# An antibody Fv against an Oscillochloridaceae transcriptional regulator

The starting design is an antibody Fv that sits mainly on the helices of a transcriptional regulator from Oscillochloridaceae, possibly one domain of the full protein. All structures and effects here come from computation, not experiment.

Target: MQKTRLKLVTIITEAILEDRMVRELKQLGVRGYTVTGEVRGEGTRGLPTVDFDGQSVRIETLVGHELADQIMAYVAENYFADYAVIVYSLDAEVLRSEKYL

Starting design: VH: EVQLVESGGALVQPGRSLRLSCAASGFTFSESAMHWVRQAPGKGLEWVSGITSKSRYRGYADSVKGRFTISRDNAKNSLYLQVNSLRAEDTALYYCVKARDGFDPDDDEDHDISYWGQGTLVTVSS VL: DIVMTQFPLSLPVTPGEPASISCRSSQSLPEVFGNNLVDWYLQKPGQSPQLLIYLGSNRYSGVPDRFSGSGSGTDFTLKISRVEAEDVGVYYCMQSYVLLTFGQGTRLEIK

Co-folded model of the target and the binder:
Amino acid sequence: MQKTRLKLVTIITEAILEDRMVRELKQLGVRGYTVTGEVRGEGTRGLPTVDFDGQSVRIETLVGHELADQIMAYVAENYFADYAVIVYSLDAEVLRSEKYL
Amino acid sequence: EVQLVESGGALVQPGRSLRLSCAASGFTFSESAMHWVRQAPGKGLEWVSGITSKSRYRGYADSVKGRFTISRDNAKNSLYLQVNSLRAEDTALYYCVKARDGFDPDDDEDHDISYWGQGTLVTVSS
Amino acid sequence: DIVMTQFPLSLPVTPGEPASISCRSSQSLPEVFGNNLVDWYLQKPGQSPQLLIYLGSNRYSGVPDRFSGSGSGTDFTLKISRVEAEDVGVYYCMQSYVLLTFGQGTRLEIK
Repeated sequence: MQKTRLKLVTIITEAILEDRMVRELKQLGVRGYTVTGEVRGEGTRGLPTVDFDGQSVRIETLVGHELADQIMAYVAENYFADYAVIVYSLDAEVLRSEKYL
Repeated sequence: EVQLVESGGALVQPGRSLRLSCAASGFTFSESAMHWVRQAPGKGLEWVSGITSKSRYRGYADSVKGRFTISRDNAKNSLYLQVNSLRAEDTALYYCVKARDGFDPDDDEDHDISYWGQGTLVTVSS
Repeated sequence: DIVMTQFPLSLPVTPGEPASISCRSSQSLPEVFGNNLVDWYLQKPGQSPQLLIYLGSNRYSGVPDRFSGSGSGTDFTLKISRVEAEDVGVYYCMQSYVLLTFGQGTRLEIK
């Protein structure tokens, strides 16, 4: 079986942003994603303020290297100033690459 | 076409409760965030509550926190607002609102706008 | 919560003259794919609010070209190049970046 190198892009964001972030990823060209609810953690900006009574969610997608860079730049430009958002990528190998490209 | 039909508004005494409902059609309800917006007679528009598509976030205006509960049933394409401990200042027309789920005005306008129902009237008086 | 503050709250206008309504947000609103997430509504007496401008500057179907929206950051503007009698009503700005919040409304009247 042929292995393909992709990026696993992970976004940890406030639950209030879940629906918008998913739509924005689709508009950037993401074909598939997974959302995990009820994520807990602490970042350098802390948890959401008391005015946002929500949870964090984890959104994961497997994409090509160019789209991974585009996603990370997009999230940084549009979210880092105002929200507790984490985005990062990891190298990954997959067997059914046509599902992700 | 997107349709939102509210129901459950009534004339009630202060301290009573109501359950407002919104039947949705014409879009994938389970993928859209939803809101309740109200307008008191002669007053402006006020956001009341919002809920994300999978109910992982529920938000409330300060004026209704602790008294109102938003919920949804994605299998029935229905949005709800339980309104408890009603006060005279809760008298308003309550609108069900579908949030935009798109950002490209050149492709599909249907995703770029919010849709509003016609509203259901809640009157709280002695 | 993102607070939207409208100015002016009352706007008497002579027919045929321009009008301008300002809306200021309590935090900077980023553009999403080049569009700000501010919409403008008109509520005519006895009616539900009707959409005029969406995604910052886009006229909704059927809205005359004398209406225009602009702005970025914290400052957003609705302009009417020549006010007509049918434009009477209350104008609302709404942000849809995080939840929905509305300005207080601007009552436009013919003087």

Numbering runs sequentially along each chain. Binder residues are marked VH or VL; all others belong to the target.

CDR-H2 and CDR-L3 meet around target Ile16, with VH Ser53 hydrogen-bonding to Asp19 and VH Arg56 forming a salt bridge with Glu18. CDR-H3 and CDR-L1 cover the helix face around Glu24. Each mutant is compared with the baseline, the best design so far.

## The aromatic contacts and their neighbours

VH Gly102 grazes Arg23 and Gln27, VH Phe103 packs against Arg20, Arg23, Glu24 and Gln27, and VL Phe33 against Glu24, Gln27, Leu28 and Tyr74. What is your call on VH p.Gly102Tyr and p.Phe103Ile with VL p.Phe33Ala: keep, cut or indifferent?

Cut; predicted binding worsens. No reliable pose emerges. Losing two rings probably uncovers the helix face, though the added tyrosine could also interfere.

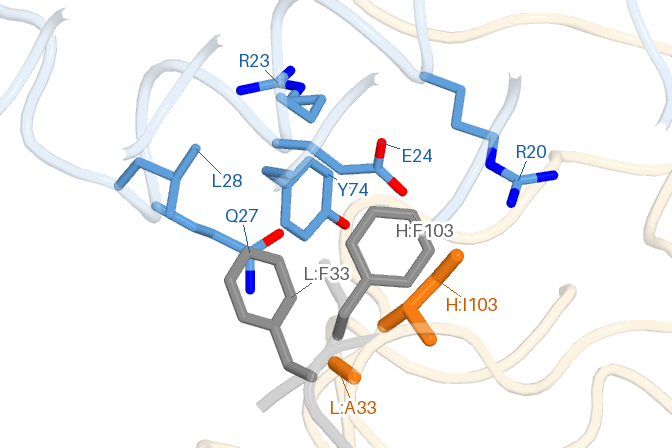
VH p.Phe103Ile and VL p.Phe33Ala near target Arg23, Glu24 and Tyr74, with old side chains gray, new ones orange and target residues blue. Here and below, any dashes link polar atoms that lie close in one sampled model; the discussion ignores those that don't recur across predictions.

VH Tyr57 lies against Ala15, Ile16 and Phe52. Is VH p.Tyr57Leu favourable or unfavourable?

Strongly unfavourable for predicted binding, with no dependable pose. Leucine is hydrophobic too, so this single change suggests that the patch needs a broad, flat ring.

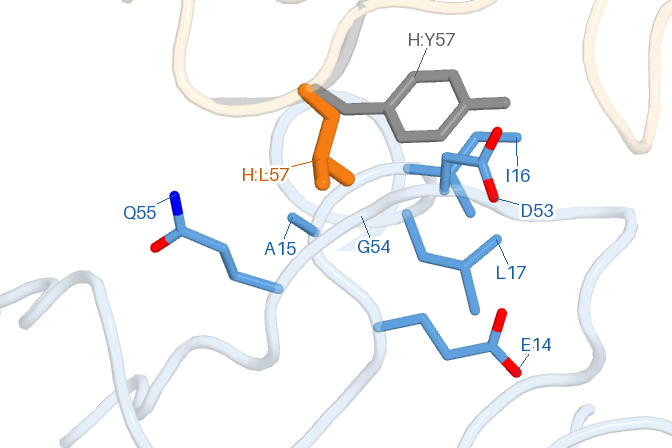
VH p.Tyr57Leu, laid onto the baseline's pose, near target Ala15 and Ile16.

VH Arg58 brushes Asp53, VL Pro30 brushes Asn78, and VL Val98 rests on Ile16 and Tyr83. Would you estimate that VH p.Arg58Trp with VL p.Pro30Met and p.Val98Ala strengthens, weakens or preserves binding?

Weakens it greatly, by this estimate, and the placement becomes uncertain. Alanine may leave a hydrophobic gap, or the new bulk elsewhere may fit poorly.

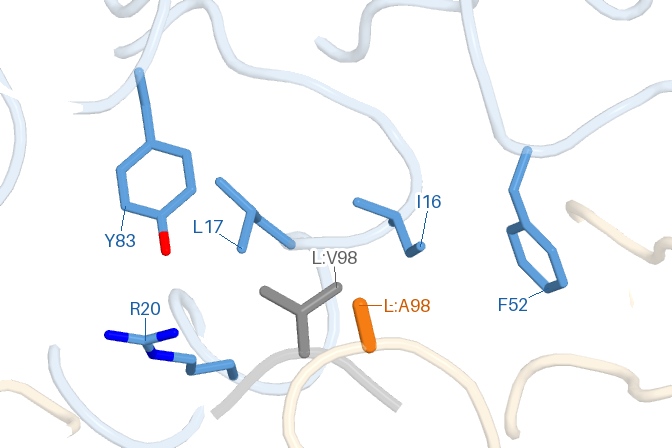
VL p.Val98Ala near target Ile16 and Tyr83.

VL Val32 packs against Glu24. Suppose VL p.Val32Tyr is introduced: what happens to binding?

It would probably weaken, and the model finds no convincing pose. The space beside the helix may be too tight for a large ring.

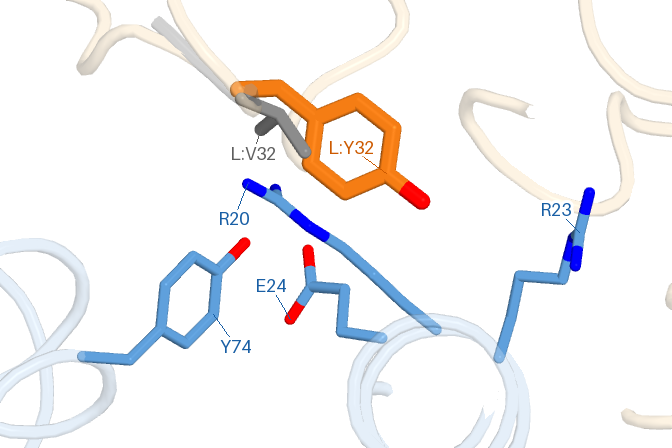
VL p.Val32Tyr near target Glu24 and Tyr74.

VH Tyr57 covers Ala15, Ile16 and Phe52, VH Arg58 skims Asp53, and VL Leu99 leans on Ile16. Do VH p.Tyr57His and p.Arg58Lys with VL p.Leu99Phe weaken the interaction?

Yes, severely in the prediction, leaving the pose unresolved. A smaller, polar ring on one side of Ile16 and more bulk on another may spoil the fit, but neither change is isolated.

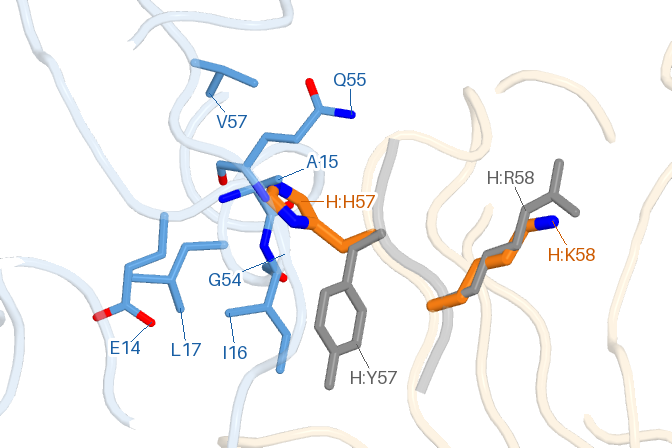
VH p.Tyr57His and p.Arg58Lys, laid onto the baseline's pose, near target Ala15, Ile16 and Gln55.

## The light-chain loops and the helix face

VL Pro30 makes only glancing contact with Asn78. Keep, cut or indifferent on VL p.Pro30Gly?

Keep; predicted binding improves, and this becomes the baseline. Glycine has no steady target contact, while VL Tyr97 loses its hydrogen bond to the Asn78 backbone and VL Val98 its packing on Ile16. The contacts do not explain the gain; a more flexible loop may settle more easily.

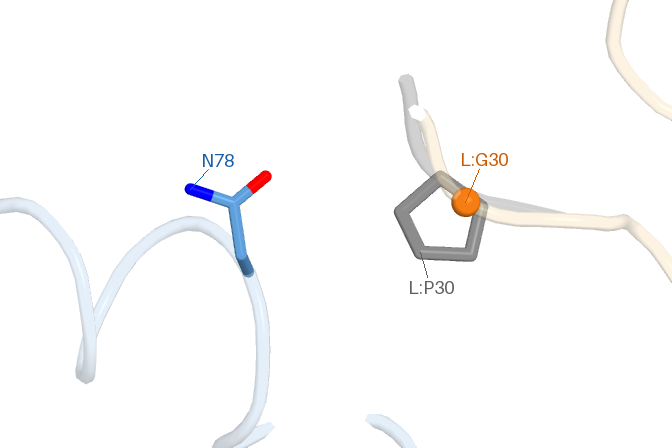
VL p.Pro30Gly beside target Asn78.

VH Phe103 lies along Arg20, Arg23, Glu24 and Gln27, now with a backbone hydrogen bond to Gln27. VL Phe33 covers Glu24, Gln27, Leu28 and Tyr74. Is VH p.Phe103Tyr with VL p.Phe33Ser favourable or unfavourable?

Very unfavourable, by computation, and no pose is trustworthy. Serine cannot replace a ring's hydrophobic surface, and tyrosine's hydroxyl may be awkward to bury. Both mutants at this pair change both rings, so their shares remain unknown.

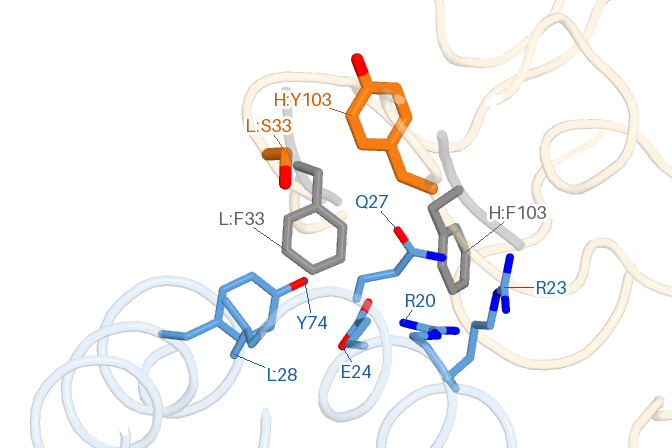
VH p.Phe103Tyr and VL p.Phe33Ser near target Glu24, Gln27 and Leu28.

VH Ala33 just reaches Asp19, and VH Asp104 just reaches Gln27. VL Tyr97 packs on Arg20 and Tyr83, and its backbone hydrogen-bonds to Arg20. Do VH p.Ala33Lys and p.Asp104Tyr with VL p.Tyr97Thr strengthen, weaken or preserve binding?

They weaken it sharply, by this estimate, with no settled pose. Threonine probably cannot span Arg20 and Tyr83, though burying lysine or adding the VH tyrosine might also hurt.

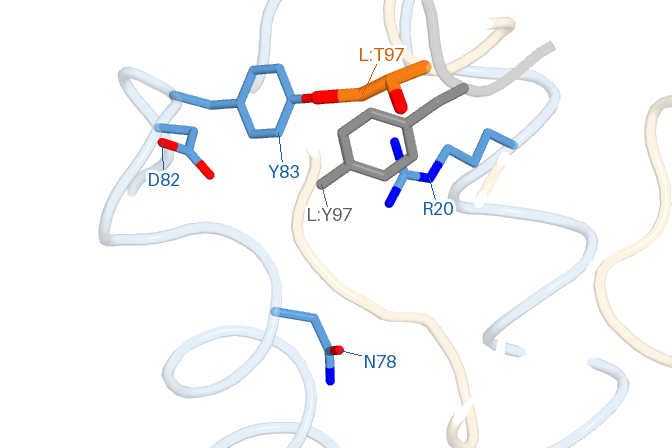
VL p.Tyr97Thr near target Arg20 and Tyr83.

## Around target Asp19 and Ile16

VH Ala33 lightly touches Asp19, as VL Glu31 does Asn78. What would VH p.Ala33Leu with VL p.Glu31Gln do to binding?

It would likely improve, and both changes join the baseline. Leucine packs against Asp19, while glutamine still only brushes Asn78. Filling space plausibly helps, as might removing a negative charge near a target face with several acidic residues.

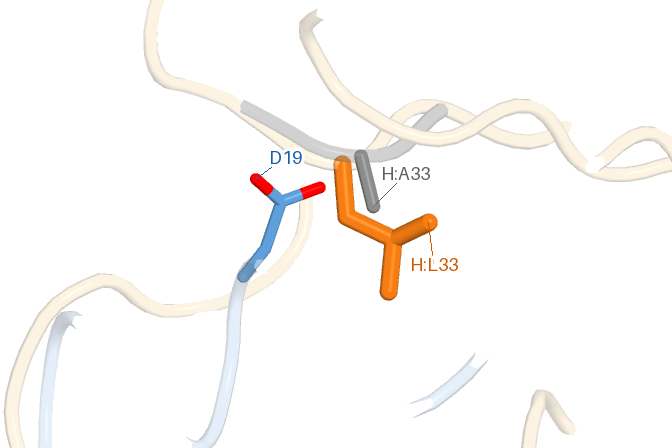
VH p.Ala33Leu beside target Asp19.

VH Ser53 hydrogen-bonds to Asp19 through both backbone and side chain, VH Tyr57 now packs on Ala15 and Ile16, and VH Asp104 grazes Gln27. Do VH p.Ser53Arg, p.Tyr57Val and p.Asp104Tyr weaken the interaction?

Yes, predicted binding falls steeply and no clear pose remains. Arginine complements Asp19 in charge but is probably too long to reproduce serine's close hydrogen bond. Valine also removes the ring, and the new tyrosine may contribute.

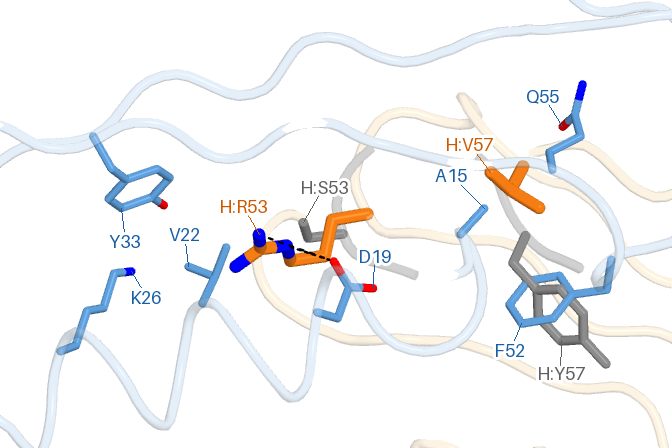
VH p.Tyr57Val and p.Ser53Arg near target Ala15, Asp19 and Phe52.

VH Tyr57 rests on Ala15 and Ile16, VH Asp107 has no lasting target contact, and VL Val32 packs on Glu24. Keep, cut or indifferent on VH p.Tyr57Phe and p.Asp107Val with VL p.Val32Ala?

Keep; modelled binding improves, and all three changes carry forward. Phenylalanine packs on Ala15, Ile16 and Phe52, while VH Val107 stays off the target. VL Ala32 skims Glu24 and Tyr74, and VL Phe33 gains a backbone hydrogen bond to Tyr74. A nonpolar ring and a smaller residue at VL 32 fit the earlier results, but no single change can take the credit.

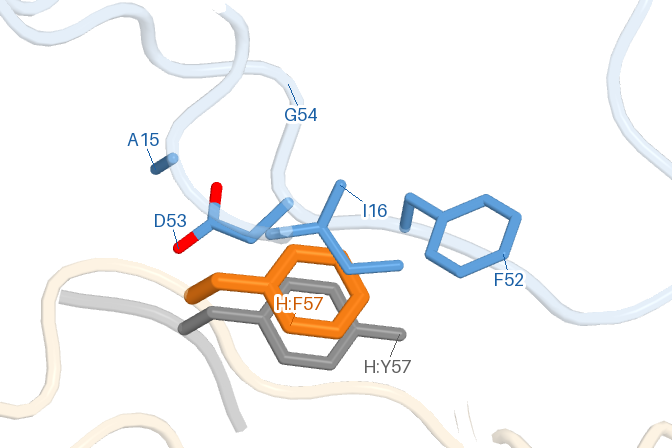
VH p.Tyr57Phe near target Ala15, Ile16 and Phe52.

## The base of CDR-H3

VH Ser114 makes no steady contact with the target. Is VH p.Ser114Ile favourable or unfavourable?

Markedly unfavourable for predicted binding, although isoleucine makes no steady contact either. VH Asp104 gains packing on Gln27 and VH His111 on Arg23. However, VH Leu33 loses its packing on Asp19, and Arg23 loses both packing from VH Asp101 and a backbone hydrogen bond from VH Glu31. The branched side chain may shift the loop from its base.

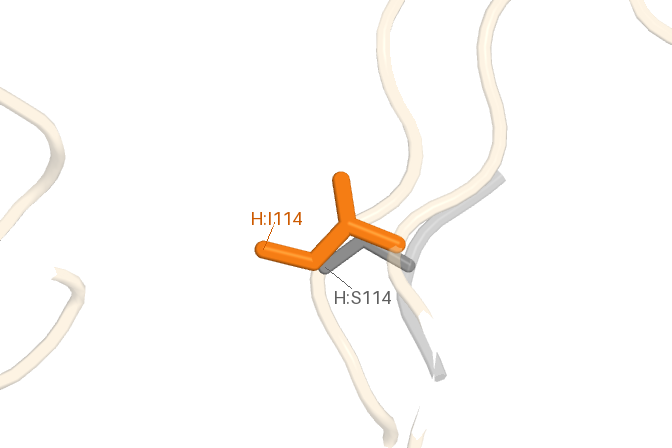
VH p.Ser114Ile, with no target residue close enough to draw.

Neither VH Ser114 nor VL Tyr60 touches the target consistently. Does VH p.Ser114Ile with VL p.Tyr60Phe strengthen, weaken or preserve binding?

Weakens it substantially, by this estimate. Neither new residue engages the target. Arg23 again loses the VH Glu31 hydrogen bond and VH Asp101 packing, plus the Asp101 salt bridge, suggesting a similar indirect disturbance.

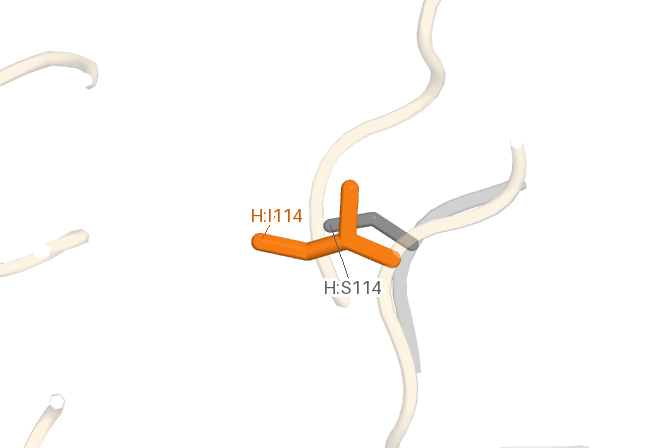
VH p.Ser114Ile in this double mutant, with no target residue in drawing range.

VL Asn35, like VH Ser114, lacks a stable target contact. Suppose VH p.Ser114Ile is paired with VL p.Asn35Tyr: what happens to binding?

It would probably weaken a great deal. Neither replacement gains a steady contact. VH Leu33 loses its packing on Asp19, VH Phe103 its backbone hydrogen bond to Gln27, and VL Phe33 its packing on Glu24, so the loops may again be displaced.

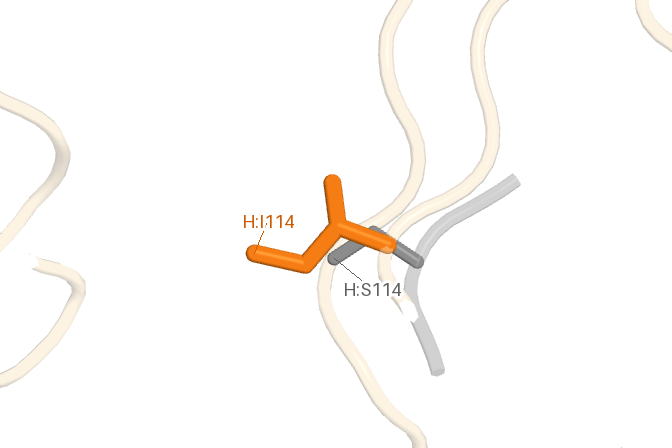
VH p.Ser114Ile, with no target residue near enough to show.

VH Asp112 and Ser114 both lack steady target contacts. Does VH p.Asp112Asn with p.Ser114Ile weaken the interaction?

No, the predicted interaction is essentially unaffected, and the baseline stays. Both new residues remain off the target. Asparagine appears to offset the isoleucine, perhaps by letting this acidic loop accommodate it, though the contacts offer no explanation.

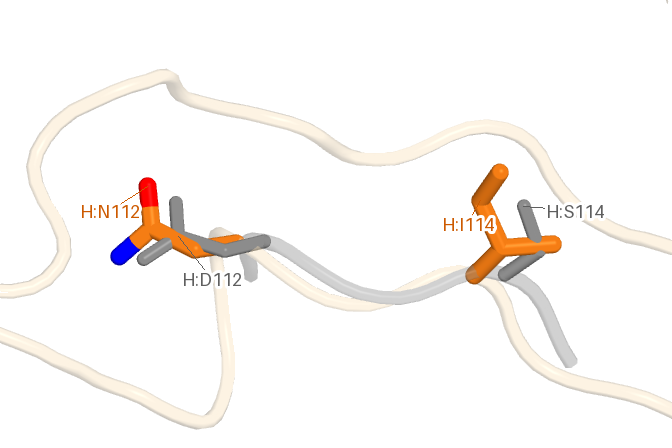
VH p.Asp112Asn and p.Ser114Ile, with no target residue close enough to draw.

## The whole interface

The best design carries VH p.Ala33Leu, p.Tyr57Phe and p.Asp107Val with VL p.Pro30Gly, p.Glu31Gln and p.Val32Ala. Its predicted binding is far better than the starting design's, and its interface is modelled with confidence.

Final design: VH: EVQLVESGGALVQPGRSLRLSCAASGFTFSESLMHWVRQAPGKGLEWVSGITSKSRFRGYADSVKGRFTISRDNAKNSLYLQVNSLRAEDTALYYCVKARDGFDPDVDEDHDISYWGQGTLVTVSS VL: DIVMTQFPLSLPVTPGEPASISCRSSQSLGQAFGNNLVDWYLQKPGQSPQLLIYLGSNRYSGVPDRFSGSGSGTDFTLKISRVEAEDVGVYYCMQSYVLLTFGQGTRLEIK

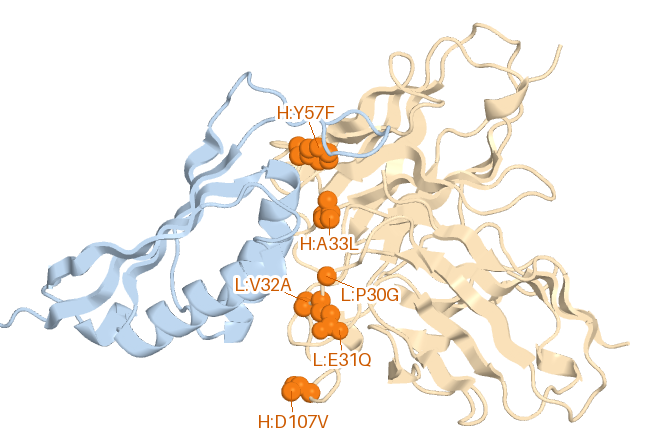
The final complex, with the target pale blue, the binder pale orange and side chains that differ from the start as orange spheres.

The predictions favour hydrophobic cover around target Ile16: a six-membered ring at VH 57, supported by VH Thr52 and VL Leu99. They favour keeping VH Phe103 and VL Phe33 on the helix face around Glu24, and VL Tyr97 across Arg20, Asp82 and Tyr83, although these were changed only in combinations.

The favoured design also answers the target's charges. VH Arg56 pairs with Glu18, VH Asp101 with Arg23 and VH Glu31 with Lys26, while Asp19 receives short hydrogen bonds from VH Ser53 and packing from VH Leu33. In CDR-L1, glycine at VL 30 and a small side chain at VL 32 are favoured.

The predictions argue against replacing the interface rings with smaller side chains, putting a bulky ring at VL 32, or placing isoleucine at VH 114 without a compensating change nearby.